Researcher: The target is a putative zinc ribbon domain-containing protein from Flavobacterium: MENKILCQSCGMPLDTEAVKGTEKNGLKNNEYCKYCYENGAFKDSNMNLDEMRNNVKNQMKKLELHENAIQKAVNILPMLKRWKS

The starting nanobody, numbered sequentially along its chain, is: QVQLVESGGGLVQPGGSLRLSCAASGFTFSEYFMIWVRQAPGKGPEWIAYILNDEIYYRDDSTKGRFTISRDNAKNTLYLQMTSLKPEDTALYYCARLSLAIRIKMYRGPGTQVTVSS

A model of the two together, with the target as the first chain:
């Protein structure tokens, strides 16, 4: 049993039904959040890993967090299903 | 459902001490980025300290020397020990669980008031 379920694109915790993305038939998707995945497809299908890193990094910089904390959060991204080869 | 409830605030004289608690439920507490934030009247929110995994970070040296963040994973509780309190520490203090991804989501509690006055 997984203790924590993360969006396999951006790392967003999928801890409510409202944050989950949707399949084409409207059913909730348990692997991706609504900000990344909707109606059976990635909203940003042409985005690469580096672009996702920069997006997450830019969100975190808005809080002026320590650089080491930003890097730790960004470093999980290559391990996510969407970005593994 | 994520729930955070702060306690331990109150009125204290300058130089005094308070220990704030943040009781967490609805998520696996030990796995999340936890942060204390304060908001003084007429000011924007200001983060004070956070824990990511076992690493602790403070925003600046003035709070680092007077405030100590800690967590007790067995009790699902986050703490902020405050000492040498000053009138400028008067604020609403709240804890939050942050989710940092393509969007920032903050799950915060209602906060506990700390008032430092003679």

Modeller: Every structure and outcome here is computed, with each effect judged by how a predicted interface scores and nothing measured in a lab.

Researcher: What does Leu52Gln do in the binder's CDR2?

Modeller: It scores below the start, which remains the current lead. Leucine rests against the target's helical Ala69 and Lys72, a patch that may suit a polar amide poorly. The variant has no reliable predicted pose.

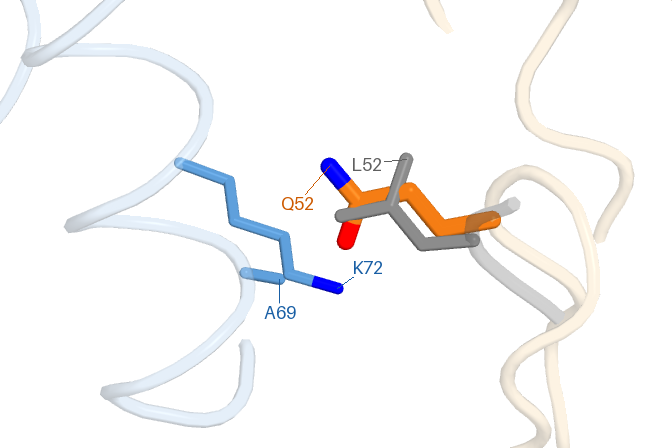
Leu52Gln, with the old side chain gray, the new one orange, and target residues Ala69 and Lys72 blue. These views use one predicted model apiece and draw its polar contacts as dashes; some don't hold up in repeat predictions, and the text doesn't count them.

Researcher: And Ile102Leu, in CDR3?

Modeller: Predicted binding is weaker. Isoleucine fits against target Cys10, Cys36 and Met52, while leucine leaves the pose uncertain. Both are hydrophobic, so the position of the branch probably matters.

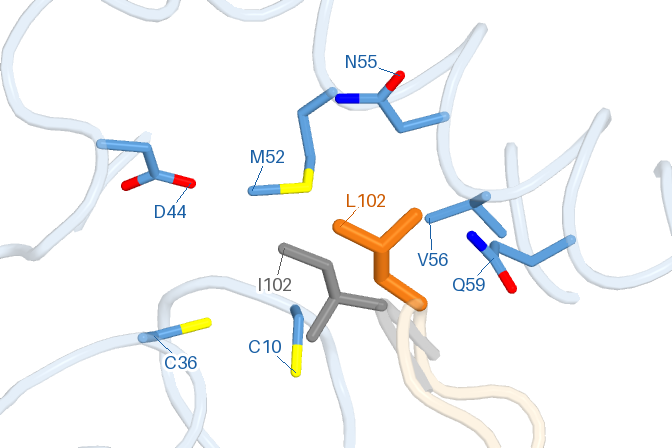
Ile102Leu near target Cys10, Cys36 and Met52.

Researcher: What about Ala101Leu, next door?

Modeller: Computed binding goes down. Alanine's methyl touches target Cys10 and Met12. Leucine may be too bulky there, though no dependable pose shows it.

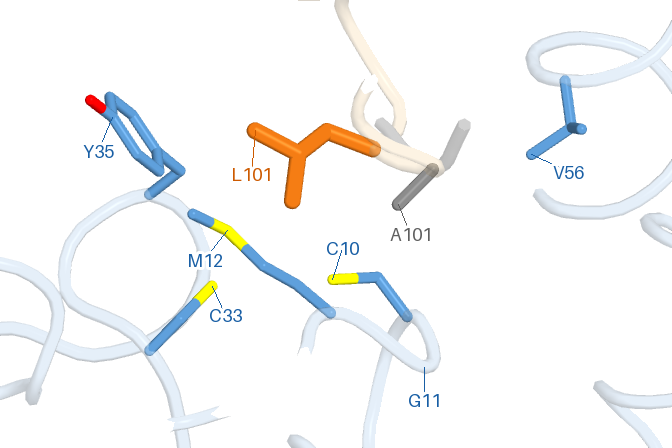
Ala101Leu beside target Cys10, Gly11 and Met12.

Researcher: How does Lys105Leu fare, further along CDR3?

Modeller: It scores above the start and becomes the current lead. Lysine contacts target Met12; leucine keeps that and adds Tyr35, plausibly because an uncharged, hydrophobic side chain suits both. The backbone of binder Tyr58 also gains a hydrogen bond to target His66.

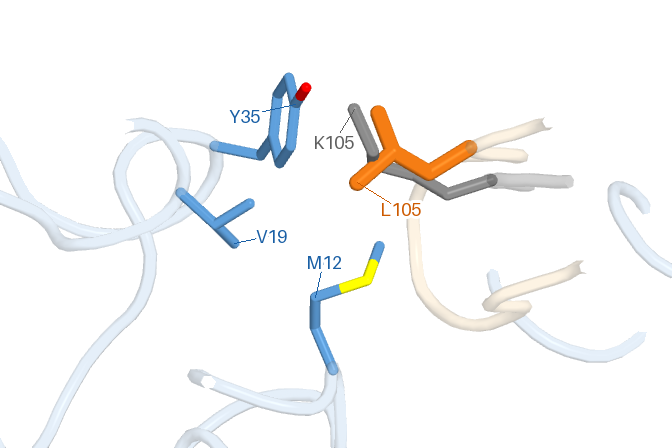
Lys105Leu with target Met12, Val19 and Tyr35.

Researcher: What happens with Tyr57Asn, in CDR2?

Modeller: The predicted effect is strongly negative. The tyrosine ring lies against target His66, and the short asparagine probably cannot replace that surface. The binder's placement becomes uncertain.

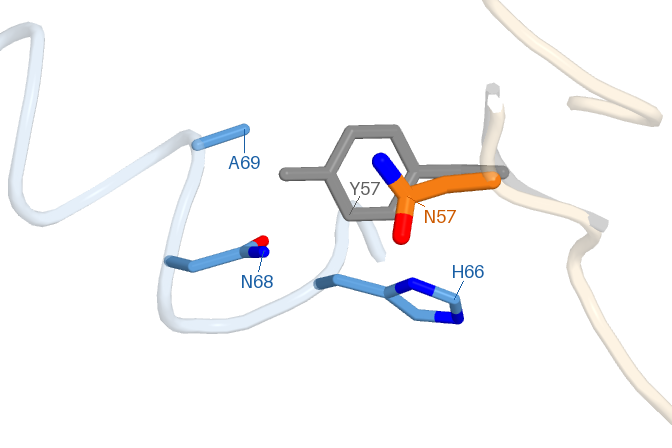
Tyr57Asn near target His66, Asn68 and Ala69.

Researcher: And Tyr50Val, in the same CDR?

Modeller: It scores far below the current lead. Tyrosine contacts target Leu65 and Ala69 and hydrogen-bonds to the His66 backbone. Valine yields no trustworthy pose, perhaps because it lacks both the reach and the hydroxyl.

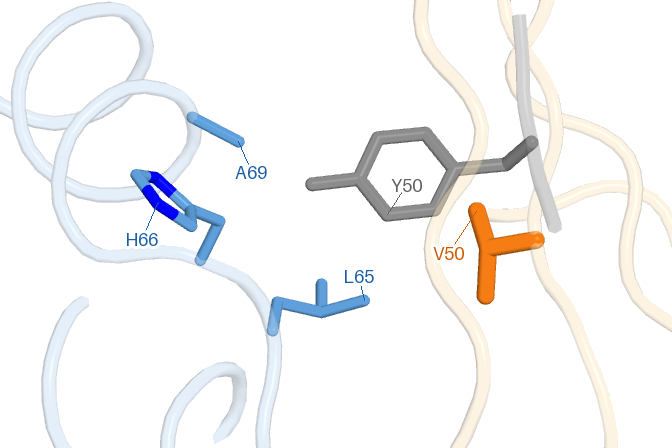
Tyr50Val beside target Leu65, His66 and Ala69.

Researcher: What does Tyr57Gln give?

Modeller: Predicted binding is much weaker, and the pose is unresolved. Glutamine is longer than asparagine yet also fails to substitute, suggesting that target His66 favors a ring over an amide.

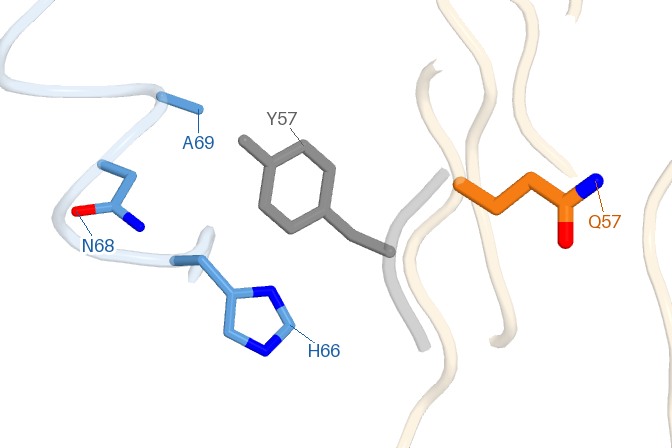
Tyr57Gln laid onto the earlier design's pose, with target His66, Asn68 and Ala69.

Researcher: How about Ala101Gly, in CDR3?

Modeller: Computed binding goes up, so this mutation joins the current lead. Where alanine sits against target Cys10 and Met12, glycine only grazes them, along with Val56 and Gln59. Binder Tyr50 gains another hydrogen bond to target His66. Removing the methyl may relieve crowding or let the loop settle differently.

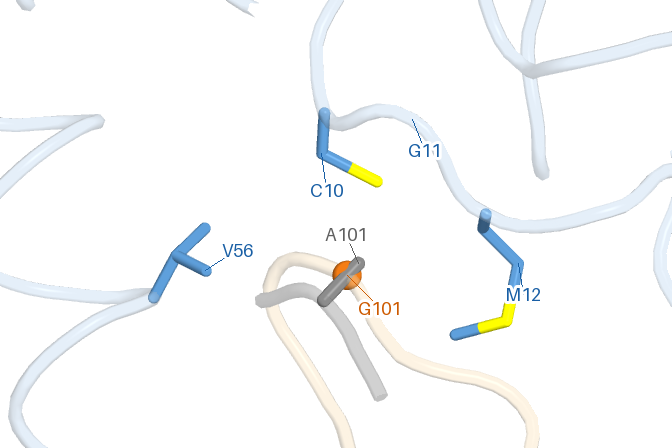
Ala101Gly near target Cys10, Gly11, Met12 and Val56.

Researcher: The next step is Glu31Asn, in CDR1. What changes?

Modeller: It scores about level with the current lead, so glutamate stays. The backbone hydrogen bond to target Lys4 persists, and a new hydrogen bond to target Asn3 brings no evident benefit.

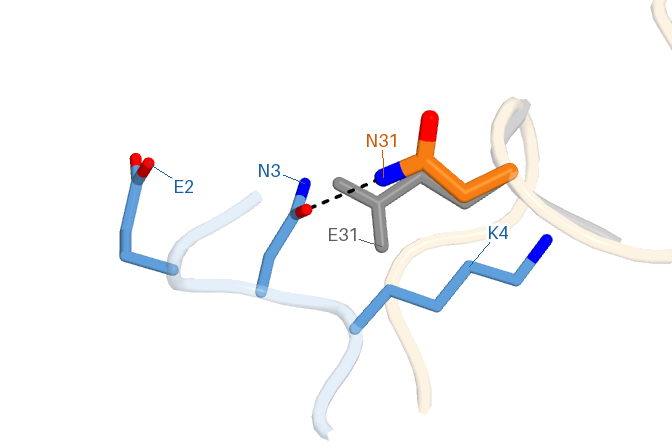
Glu31Asn with target Glu2, Asn3 and Lys4.

Researcher: And Tyr50Leu, in CDR2?

Modeller: It is inferior by the score. Leucine keeps the contact with target Leu65 but loses Ala69 and the hydrogen bonds to His66. Binder Trp47, Leu52 and Tyr57 also lose contact with target His66, Ala69 and Asn68, respectively. Hydrophobicity alone seems insufficient here.

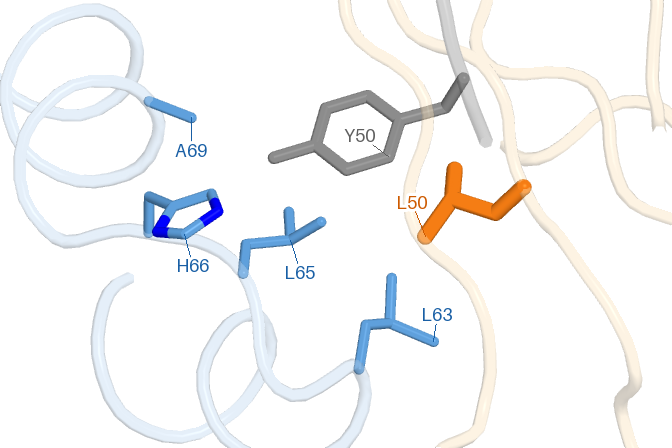
Tyr50Leu among target Leu63, Leu65, His66 and Ala69.

Researcher: What comes of Leu105Pro, in CDR3?

Modeller: Computed binding goes down sharply. Leucine covers target Met12 and Tyr35, whereas proline has less reach and restricts the backbone. It may distort the loop, but the pose is too uncertain to tell.

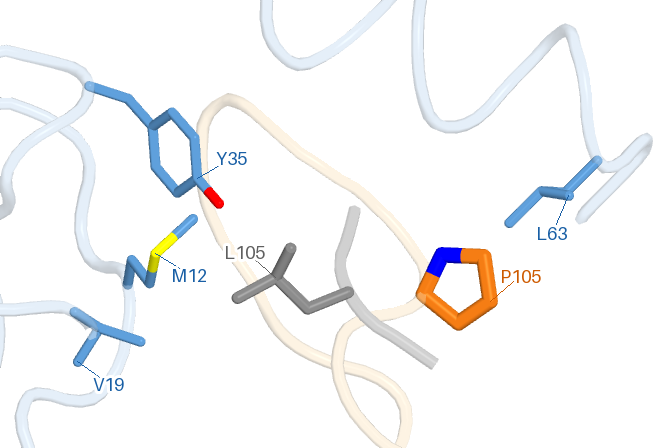
Leu105Pro near target Met12, Val19 and Tyr35.

Researcher: What about Leu52Tyr, in CDR2?

Modeller: Predicted binding is stronger, and the mutation carries forward. Leucine by now touches only target Ala69, while tyrosine spans Ala69 and Ala73, a helical turn apart. Binder Tyr50 also gains packing with target His66, and binder Asn53 with target Lys72. The broad ring probably covers this helix better than leucine or glutamine.

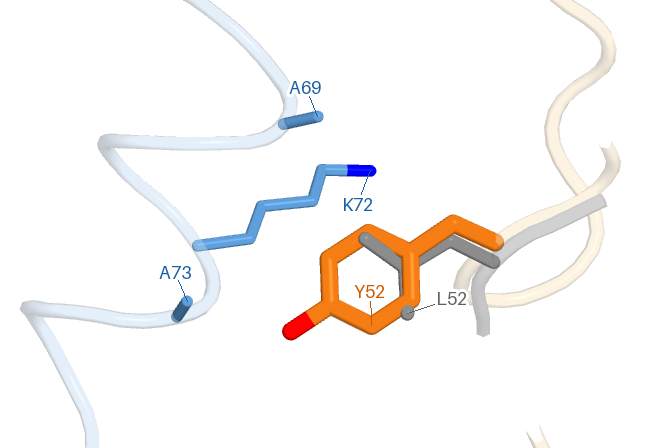
Leu52Tyr beside target Ala69, Lys72 and Ala73.

Researcher: And Glu31His, in CDR1?

Modeller: The predicted effect is roughly neutral, and the current lead stands. The backbone hydrogen bond to target Lys4 disappears, and histidine merely brushes target Glu2, so that bond appears to contribute little.

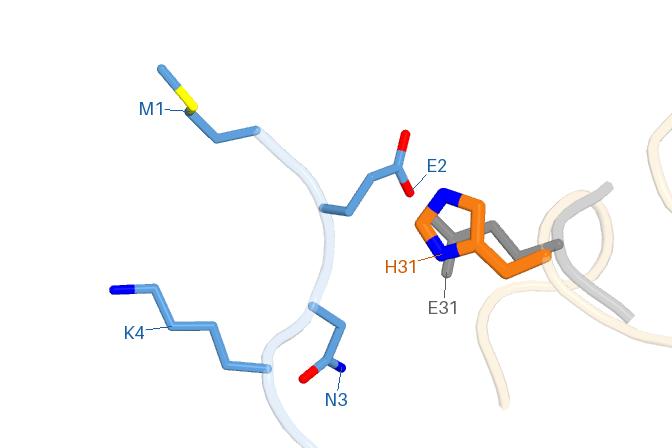
Glu31His with target Met1, Glu2, Asn3 and Lys4.

Researcher: How does Gly101Val do, in CDR3?

Modeller: It is far inferior by the score. Glycine just skims target Cys10, Met12, Val56 and Gln59, and valine gives no credible pose. Together with alanine and leucine, this suggests a tight space or a backbone shape that disfavors side chains.

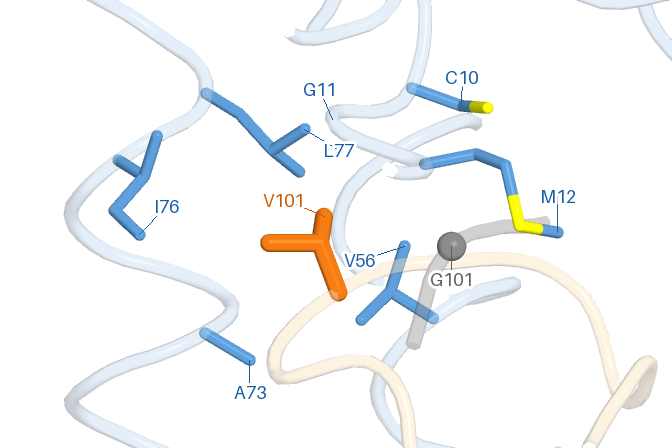
Gly101Val near target Cys10, Gly11, Met12 and Val56.

Researcher: What about its neighbor, Leu100Phe?

Modeller: The predicted effect is negative. Phenylalanine keeps leucine's contact with target Met60 and adds Leu65. However, binder Tyr52 and Tyr57 lose target Ala69, and binder Asn53 loses target Lys72. The larger ring may nudge CDR2 off the helix, costing more than it gains locally.

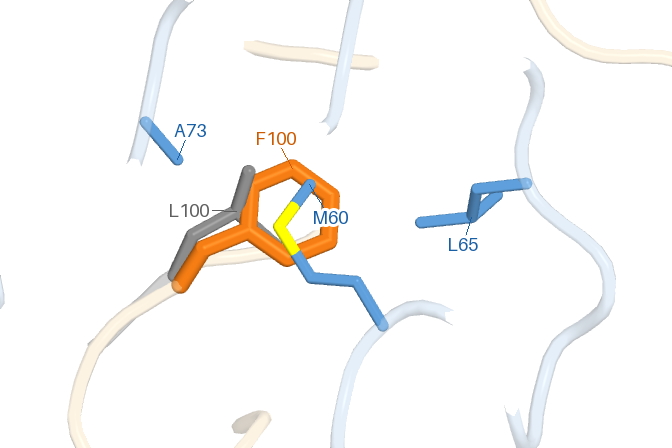
Leu100Phe among target Met60, Leu65 and Ala73.

Researcher: And Asn53Asp, in CDR2?

Modeller: It is superior by the score and becomes the current lead. Aspartate retains asparagine's packing against target Lys72 and adds a salt bridge to it, so the gain plausibly comes from complementary charge in a similar shape. Binder Tyr52 also gains a hydrogen bond to the target's Ala73 backbone, while binder Trp47 and Glu55 pick up packing with target Leu65 and Lys72, respectively.

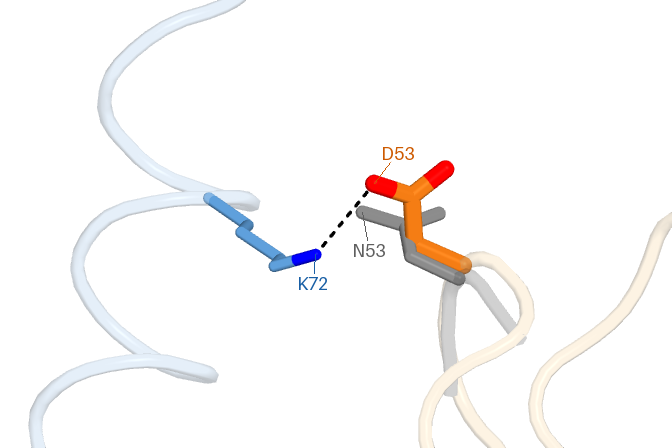
Asn53Asp beside target Lys72.

Researcher: Which design is best overall?

Modeller: Leu52Tyr/Asn53Asp/Ala101Gly/Lys105Leu, which scores far above the start and has a confidently predicted interface: QVQLVESGGGLVQPGGSLRLSCAASGFTFSEYFMIWVRQAPGKGPEWIAYIYDDEIYYRDDSTKGRFTISRDNAKNTLYLQMTSLKPEDTALYYCARLSLGIRILMYRGPGTQVTVSS

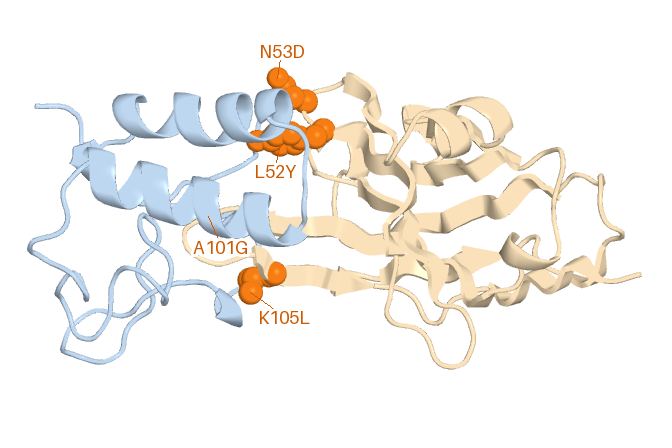
The whole final complex, with the target pale blue, the binder pale orange, and side chains that differ from the start as orange spheres.

Researcher: What does this target want from a binder?

Modeller: In CDR2, the predictions favor aromatic rings along the target's Leu65 to Ala73 stretch: Tyr50 and Tyr52 for packing and hydrogen bonds, and Tyr57 against target His66. They also favor an acidic residue at 53, joining binder Glu55 at target Lys72.

In CDR3, they favor glycine at 101 amid aliphatic side chains: Leu100 on target Met60, Ile102 on target Cys10, Tyr35, Cys36 and Met52, and Leu105 on target Met12 and Tyr35.

Binder Trp47 and Ile104 add modelled packing, and Arg59 and Arg97 form salt bridges with target Glu64 and Asp15, though no step tests them. Binder position 31 tolerates both replacements tried.

The predictions argue against removing the rings at 50 or 57, glutamine at 52, extra bulk at 100 or 101, leucine at 102 and proline at 105.